# Shaping a minibinder against bacterial FabG

This site on bacterial FabG poses a mixed chemical problem. It is built largely from loops, where hydrophobic side chains lie among polar groups and exposed backbone. A binder must cover the greasy patches while giving the buried polar atoms hydrogen-bond partners.

The target sequence is: MNNMKKLLILVGAGKGLGNAIAKEFASHDFRVALIARNAENLTAYRQEFQALGYEVMTQVADALYPETLTKAINAIQAEWGTCDALVYNVGITELDNDRPITNELLMQRYQIDAASAYHCAMLVATPEFAAKQGAIIFTGGGFAKTFQPILALKPLCIDKAALNAMNIVLHHLLAPQGIFVGSVLVSNVIQPNDPKYAPDVIAKAYWKMYCERDEFELLY

The starting binder, of 93 residues, is: GDDDAVEAILDSLREEMRERGLDEATIEALIDILKGSGVLRRIAEIASDPDDLEKAQKLALDVLIAMAIGAGIDADELLDQLEELIEEIRRRR

In silico complex, binder last:
């Protein structure tokens, strides 16, 4: 039997919470594949992970275009095998700043913040993933459960509520196949050195959810 | 002085947050984040034009409310947007 390391695919790599989640999994002997839009940022992230002694690869994709996520995820799994976990940590935090919120903008933000999470989940939800006790984890916000709108971020508010509903749907849809779907709903602003809401502290909740699976909507 | 302008900006932001129902502990925690960023002094520097001040204060309030409800958003991502607005205003002068 081949004793290959388990694999995390992290969609939405970035200096804050995204990379902290990937580092947490890597510290538990996972290989990590980082997906983000910016190739130069991904190069820097790969170098940082390699300097920490972690096995890492990177793929460029843009969640607005789900076919780029398909290509990236397929390339990762072709090289490193079926993943054991996928985390979707993507959301557009651009403030509205008096811009008109047009139908086109709403549709684009919905694709990025919500629909592409569903796409990634269904893409990896194969018999092979189930056989590895695969888990899918979404990053959400506490406001999405007891819904409190952020009127300066109208598309993100709407989309994170939709993502929370998708978590519930997918949790029940995929459970008969032996696939776990859950969400970490972060209830405060993320900032370094906070005893609860620093990225590296929050990241431990994702690892705990992967291991324990006793909650699928974690209000953090 | 500039310290007086900063305190006036802070008092206005506190009042706006109170009107929106935020408690005093939350308000002061958010004000501390904003103070630590250094952006308030830059807002004070543009305050000579009341329209520019109003734009900056409105976005600052949006940032504070987003942080209060804030759910999974990095503070720096919101503060950087406020910095960008102030820099745009300074370029126009």

Nothing here is measured: every structure and outcome is a computed prediction.

At the start, the binder's helix 4 lies against the target's Phe143, Ile150 and Val189, and its Lys58 forms a salt bridge with the target's Asp98. A short loop leads into helix 5, which meets the target's Thr93 to Leu95. Each trial edits the best design so far.

## The loop between helices 4 and 5

Trial 1 makes the edits Ile33Tyr and Ala71Met. Ile33, in helix 2, rests on the target's Gln191, and Ala71, in the loop, on its Phe143. Compared with the starting design, the variant shows a loss of predicted affinity. Tyr33 keeps the same partner, while Met71 extends to the target's Ile150, Leu156 and Cys157. Added hydrophobic contact evidently guarantees nothing, though either edit could be responsible.

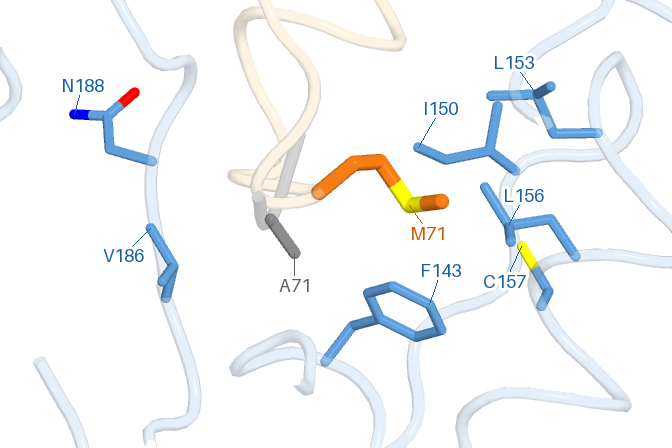
Ala71Met near the target's Phe143, Ile150 and Cys157, with the old side chain gray, the new one orange and target residues blue. Only one of the repeated predictions is pictured each time, with dashes for its possible hydrogen bonds; the text follows the consensus of the predictions, so the two can differ.

Trial 2 makes Ala71Gly alone, removing the methyl group that touches the target's Phe143. Predicted affinity increases, and this becomes the best design so far. Gly71 only grazes the target's Gly140, Gly141, Phe143 and Val186 to Asn188. The binder's Ala75 gains contact with the target's Val189, while Leu59 loses its packing on the target's Asn97. Glycine's small size and backbone freedom probably let the loop settle more comfortably.

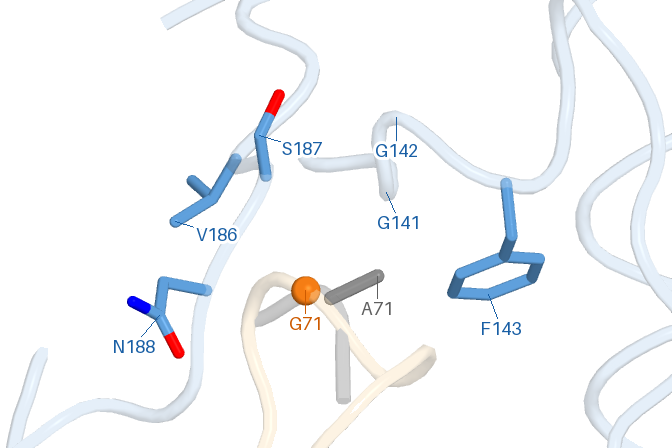
Ala71Gly beside the target's Gly141, Phe143 and Val186 to Asn188.

## Helix 5 and the loop before it

Trial 3 pairs Asp76Gln with Leu78Glu, both in helix 5. Asp76 brushes the target's Pro192, and Leu78 lies against its Leu95. The variant is predicted to bind far worse and is dropped. No reliable bound arrangement emerges. Placing a carboxylate against leucine is a plausible cause, but the edits are not separated.

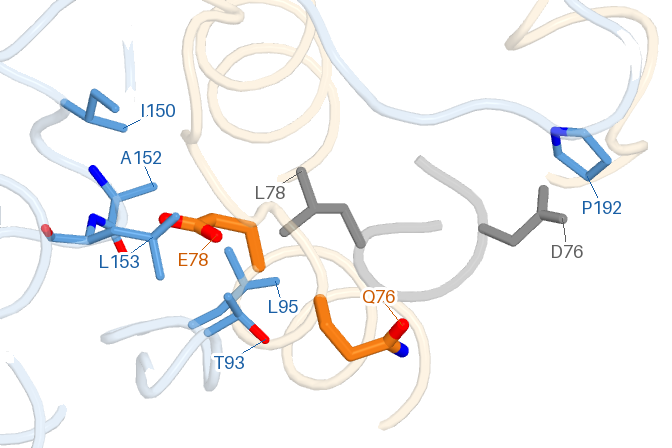
Asp76Gln and Leu78Glu laid onto the earlier design's pose, near the target's Leu95 and Pro192.

Trial 4 combines Ile73Val and Leu82Ile. In the loop, Ile73 contacts the target's Thr93 and Leu156 and makes a backbone hydrogen bond with its Ile190. Leu82, in helix 5, skims the target's Leu95. Against the best design so far, the binder shows a large loss of predicted affinity. Val73 keeps the bond and Thr93 but no longer reaches Leu156, and Ile82 has no lasting contact. The shorter valine may leave a gap, and the β-branched isoleucine may suit the helix less well.

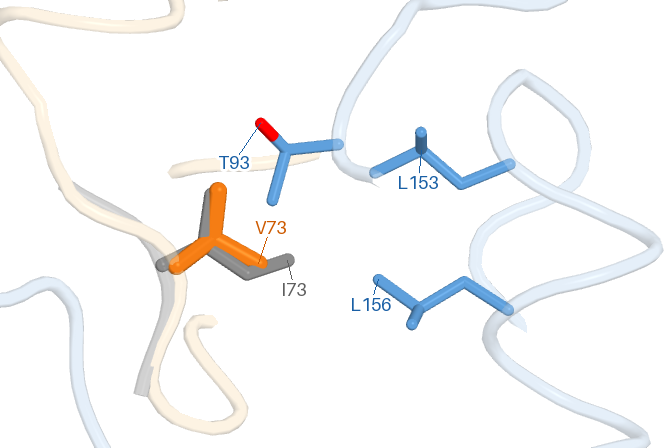
Ile73Val with the target's Thr93, Leu153 and Leu156.

Trial 5 makes Ile69Phe and Gly71Leu. Ile69, at the end of helix 4, touches the target's Phe143, Gln148 and Ile150, while Gly71 makes only glancing contacts. Modelled affinity decreases. Phe69 loses Phe143, and Leu71 meets the target's Phe143, Ile150, Leu153 and Cys157. The backbone hydrogen bond from the binder's Gly72 to the target's Asn188 disappears, although Gly70 gains one with the target's Gly142. The added bulk seems to displace the loop.

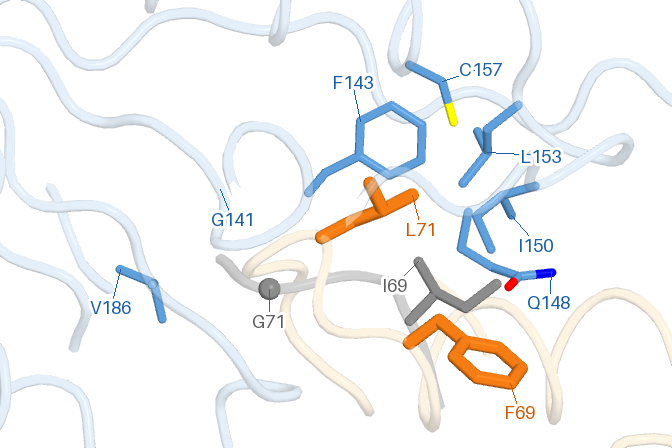
Gly71Leu and Ile69Phe among the target's Phe143, Gln148, Ile150 and Leu153.

Trial 6 joins Gly1Ser to Gln81Phe. Gly1 has no persistent target contact. Gln81, in helix 5, lies on the target's Glu94 and Leu95 and hydrogen-bonds to the backbone of Thr93 and Leu95. This variant is expected to bind much more weakly and is set aside. Its position on the target is uncertain. Phenylalanine cannot replace the amide's hydrogen bonds, which makes it the likelier cause.

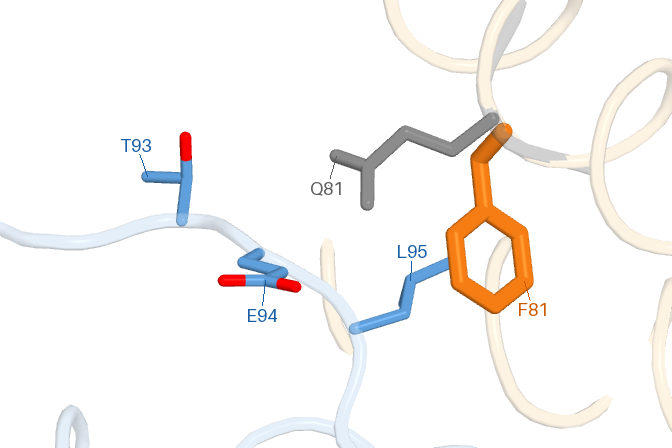
Gln81Phe laid onto the earlier design's pose, beside the target's Thr93, Glu94 and Leu95.

## Helix 4 and the surface around the target's Val189

Trial 7 makes the single edit Met67Val in helix 4, where methionine rests on the target's Val189. Relative to the best design so far, the binder suffers a large loss of predicted affinity. Val67 still touches Val189, so the contacts do not explain the result. Methionine's reach and flexibility may matter, as may valine's weaker preference for helices.

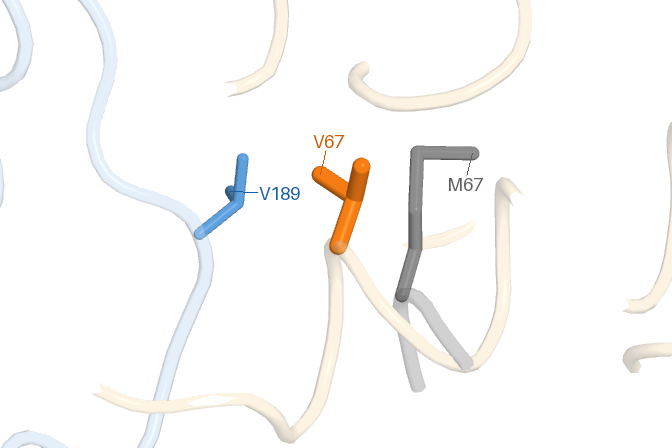
Met67Val next to the target's Val189.

Trial 8 makes Met67Glu and Asp74Ile. Met67 covers the target's Val189, and Asp74, in the loop, lightly touches its Ile190. Computed affinity falls steeply. The binder finds no dependable placement. A charge now replaces a hydrophobic side chain, and Asp74, which may cap the start of helix 5, is gone. Either could do harm.

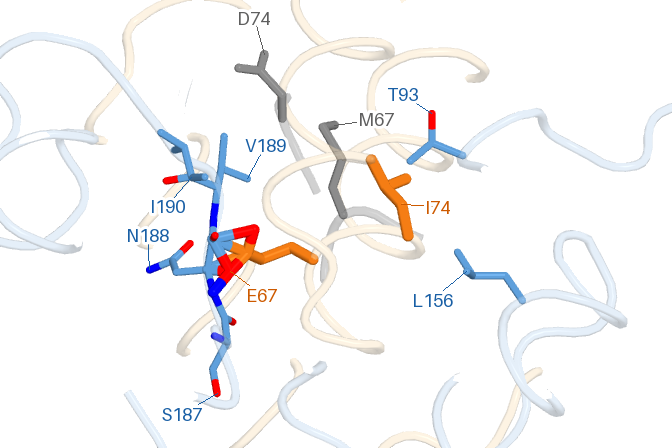
Met67Glu and Asp74Ile near the target's Asn188, Val189 and Ile190.

## The side chains around the start of helix 5

Trial 9 combines Asp74Glu and Leu78Met. Asp74 just reaches the target's Ile190, and Leu78 sits on its Leu95. The variant is predicted to bind better and becomes the best design so far. Glu74 lies against the target's Gly16 and Ile190 and hydrogen-bonds to the backbone of Leu17. Met78 shifts to the target's Thr93, while the binder's Ile73 and Ala75 lose some packing. Glutamate's extra methylene plausibly brings the carboxylate within reach of a backbone NH, but the credit belongs to the pair.

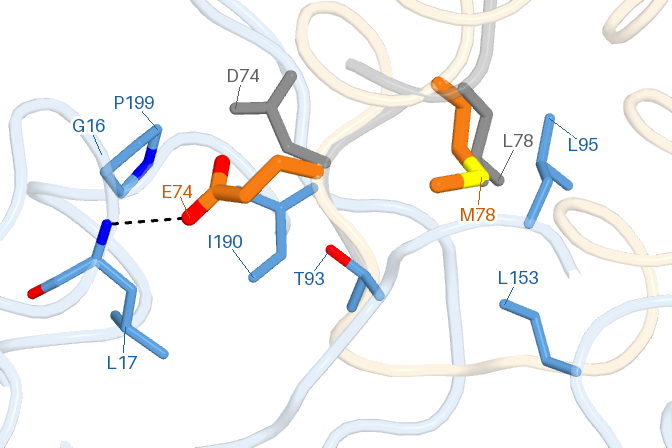
Asp74Glu and Leu78Met with the target's Gly16, Leu17, Thr93 and Ile190.

Trial 10 tests Gln81Phe alone, replacing the amide that bonds to the backbone of the target's Thr93 and Leu95. Compared with the best design so far, the binder shows a loss of predicted affinity. Phe81 still lies on the target's Glu94 and Leu95, but the hydrogen bonds are gone. Covering this backbone without satisfying it is the likely cost.

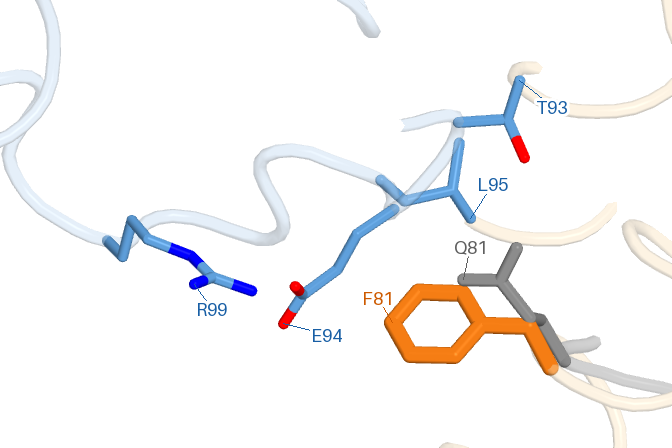
Gln81Phe against the target's Thr93, Glu94 and Leu95.

## The loop backbone and its flanking helices

Trial 11 makes Gly72Met and Glu77Tyr. Gly72 forms a backbone hydrogen bond with the target's Asn188, and Glu77, in helix 5, hydrogen-bonds to its Thr93. Predicted affinity decreases. Met72 reaches the target's Thr139, Gly140 and Lys160, and Tyr77 simply rests on Thr93. Both positions trade a hydrogen bond for packing, apparently a poor exchange, even though the binder's Gly71 picks up the bond to Asn188.

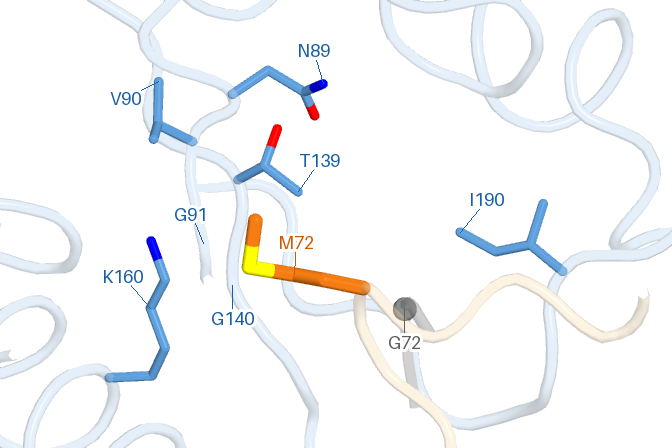
Gly72Met near the target's Thr139, Gly140 and Lys160.

Trial 12 pairs Leu59Gln with Gly72Val. Leu59, in helix 4, grazes the target's Asn97, and Gly72 bonds to its Asn188. The variant is modelled as a weaker binder and is dropped. Gln59 gains a hydrogen bond to Asn97, while Val72 contacts the target's Thr139, Gly140 and Leu156 and loses the Asn188 bond. Both replacements of Gly72 break this bond, suggesting that the loop's shape depends on glycine, though neither is tested alone.

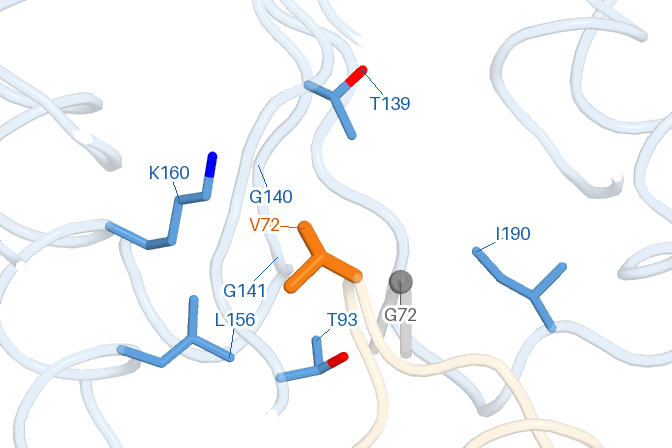
Gly72Val near the target's Thr139, Gly140 and Leu156.

Trial 13 makes Ile33Asn and Glu74Tyr. Ile33 touches the target's Gln191, while Glu74 contacts its Gly16 and Ile190 and bonds to the Leu17 backbone. Set against the best design so far, the binder shows a large loss of expected affinity. No convincing complex forms in the prediction. Tyrosine probably cannot reproduce glutamate's backbone bond, and asparagine removes hydrophobic bulk from helix 2.

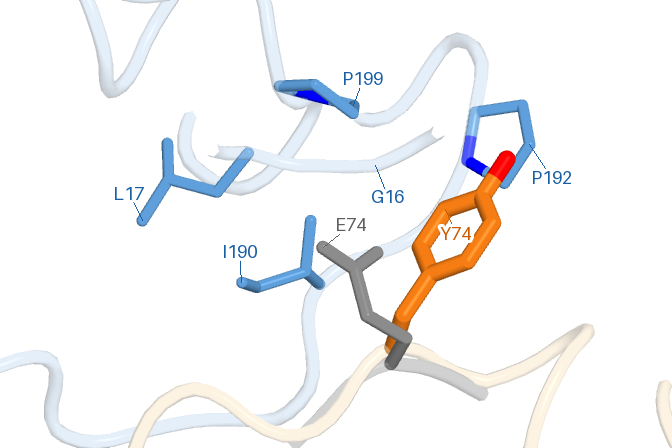
Glu74Tyr near the target's Gly16, Leu17 and Ile190.

Trial 14 introduces Met67Ile and Gly71Ile. Met67 lies on the target's Val189, and Gly71 skims its Phe143 and the stretch from Val186 to Val189. Modelled affinity decreases sharply. The binder's placement becomes uncertain, so no new contacts can be read. Both edits resemble earlier setbacks: a β-branched residue at 67 and bulk at 71.

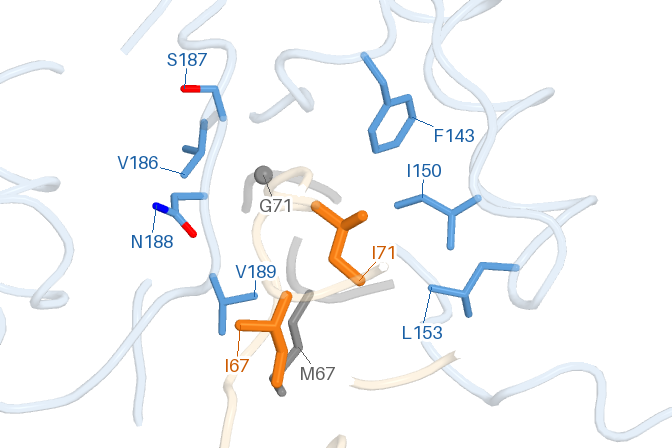
Gly71Ile and Met67Ile near the target's Phe143, Ile150 and Val189.

Trial 15 makes Glu19Ser and Gly71Ala. Glu19, in helix 1, has no regular target contact, and Gly71 passes lightly over the target's Phe143. The variant is predicted to bind worse and is not kept. Ser19 also stays clear of the target. Ala71 presses on Phe143, and the binder's Gly72 loses its bond to the target's Asn188. Together with trial 2, this suggests that even a methyl group at 71 disturbs the loop.

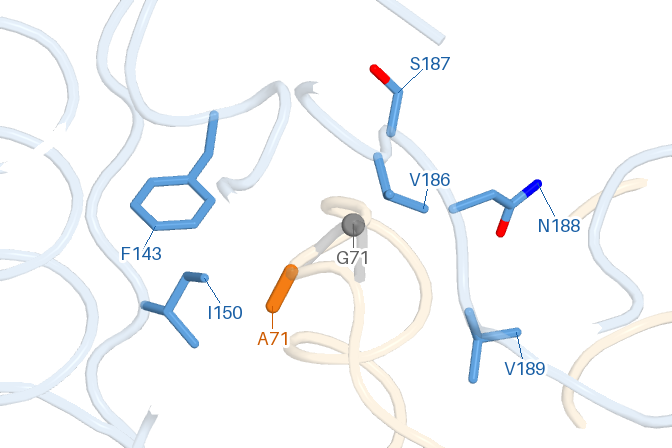
Gly71Ala beside the target's Phe143 and Val186 to Val189.

## The edges of the interface

Trial 16 makes Gln81Tyr and Leu85Gln in helix 5. Gln81 bonds to the backbone of the target's Thr93 and Leu95, and Leu85 touches its Asn97. In comparison with the best design so far, the binder loses predicted affinity. Tyr81 retains only packing on Leu95, while Gln85 hydrogen-bonds to Asn97. As with phenylalanine, the ring at 81 forfeits the backbone bonds, and the new bond apparently does not compensate.

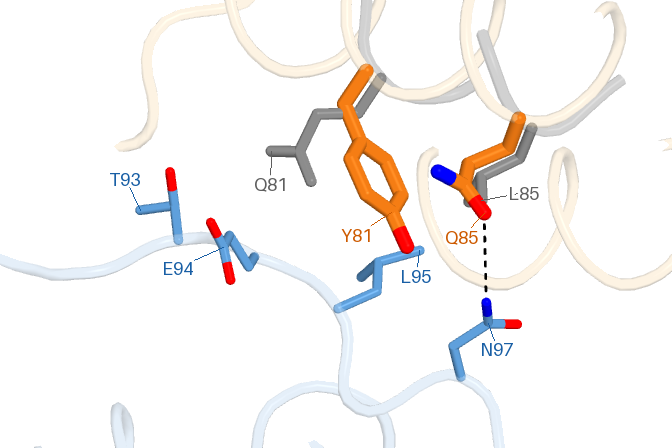
Gln81Tyr and Leu85Gln along the target's Thr93, Leu95 and Asn97.

Trial 17 combines Ala29Lys and Val63Ala. Ala29, in helix 2, makes no stable target contact, and Val63, in helix 4, rests on the target's Leu95. Predicted affinity increases, and both edits are kept. Lys29 hydrogen-bonds to the target's Asn188 and forms a salt bridge with its Asp194. Ala63 only brushes Leu95, but the binder's Leu59, Asp62 and Ala66 gain contacts, while Glu77 and Met78 let go of the target's Thr93. The new charge pair may help, as may a closer seating of helix 4, and their shares cannot be separated.

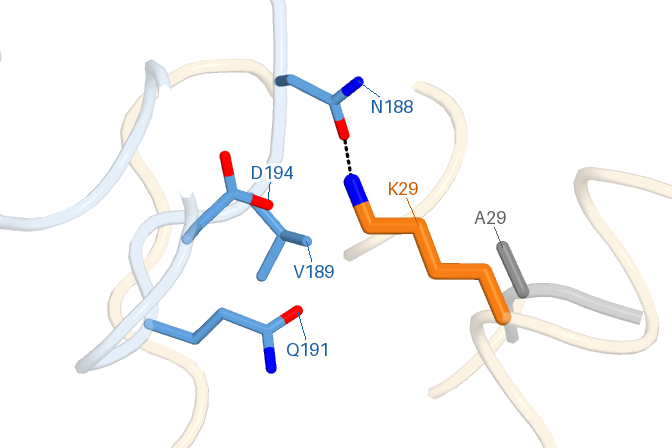
Ala29Lys with the target's Asn188 and Asp194.

## What this target wants from a binder

The design from trial 17 is the best overall, carrying Ala29Lys, Val63Ala, Ala71Gly, Asp74Glu and Leu78Met. It is predicted to bind far better than the start, and its interface is modelled with confidence.

Its sequence is: GDDDAVEAILDSLREEMRERGLDEATIEKLIDILKGSGVLRRIAEIASDPDDLEKAQKLALDALIAMAIGGGIEADEMLDQLEELIEEIRRRR

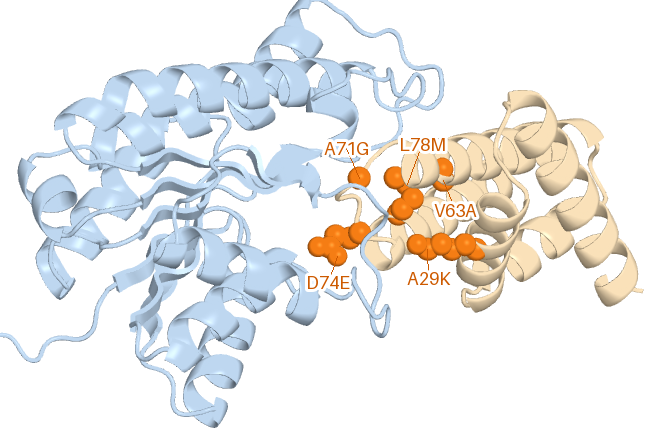
The whole final complex, with the target pale blue, the binder pale orange and side chains that differ from the start as orange spheres.

The predictions favor a binder loop that fits closely along the target's backbone. Glycine suits positions 71 and 72, and the backbones of Gly72, Ile73 and Ala75 bond to the target's Asn188 and Ile190. Glutamate at 74 reaches the target's Leu17 backbone, and glutamine at 81 satisfies the backbone of its Thr93 and Leu95.

Around these, they favor methionine at 67 against the target's Val189, isoleucine at 33, 69 and 73, and an uncharged, hydrophobic side chain at 78 near the target's Leu95. At the edges, lysines at 29 and 58 pair with the target's Asp194 and Asp98, with a small residue accepted at 63. The evidence is firmest at 67, 71 and 81, where edits are tested alone.

The predictions disfavor side chains at 71 or 72, β-branched or charged replacements at 67, and aromatic rings at 81. On this site, extra packing repeatedly fails to make up for a lost hydrogen bond to the target's backbone.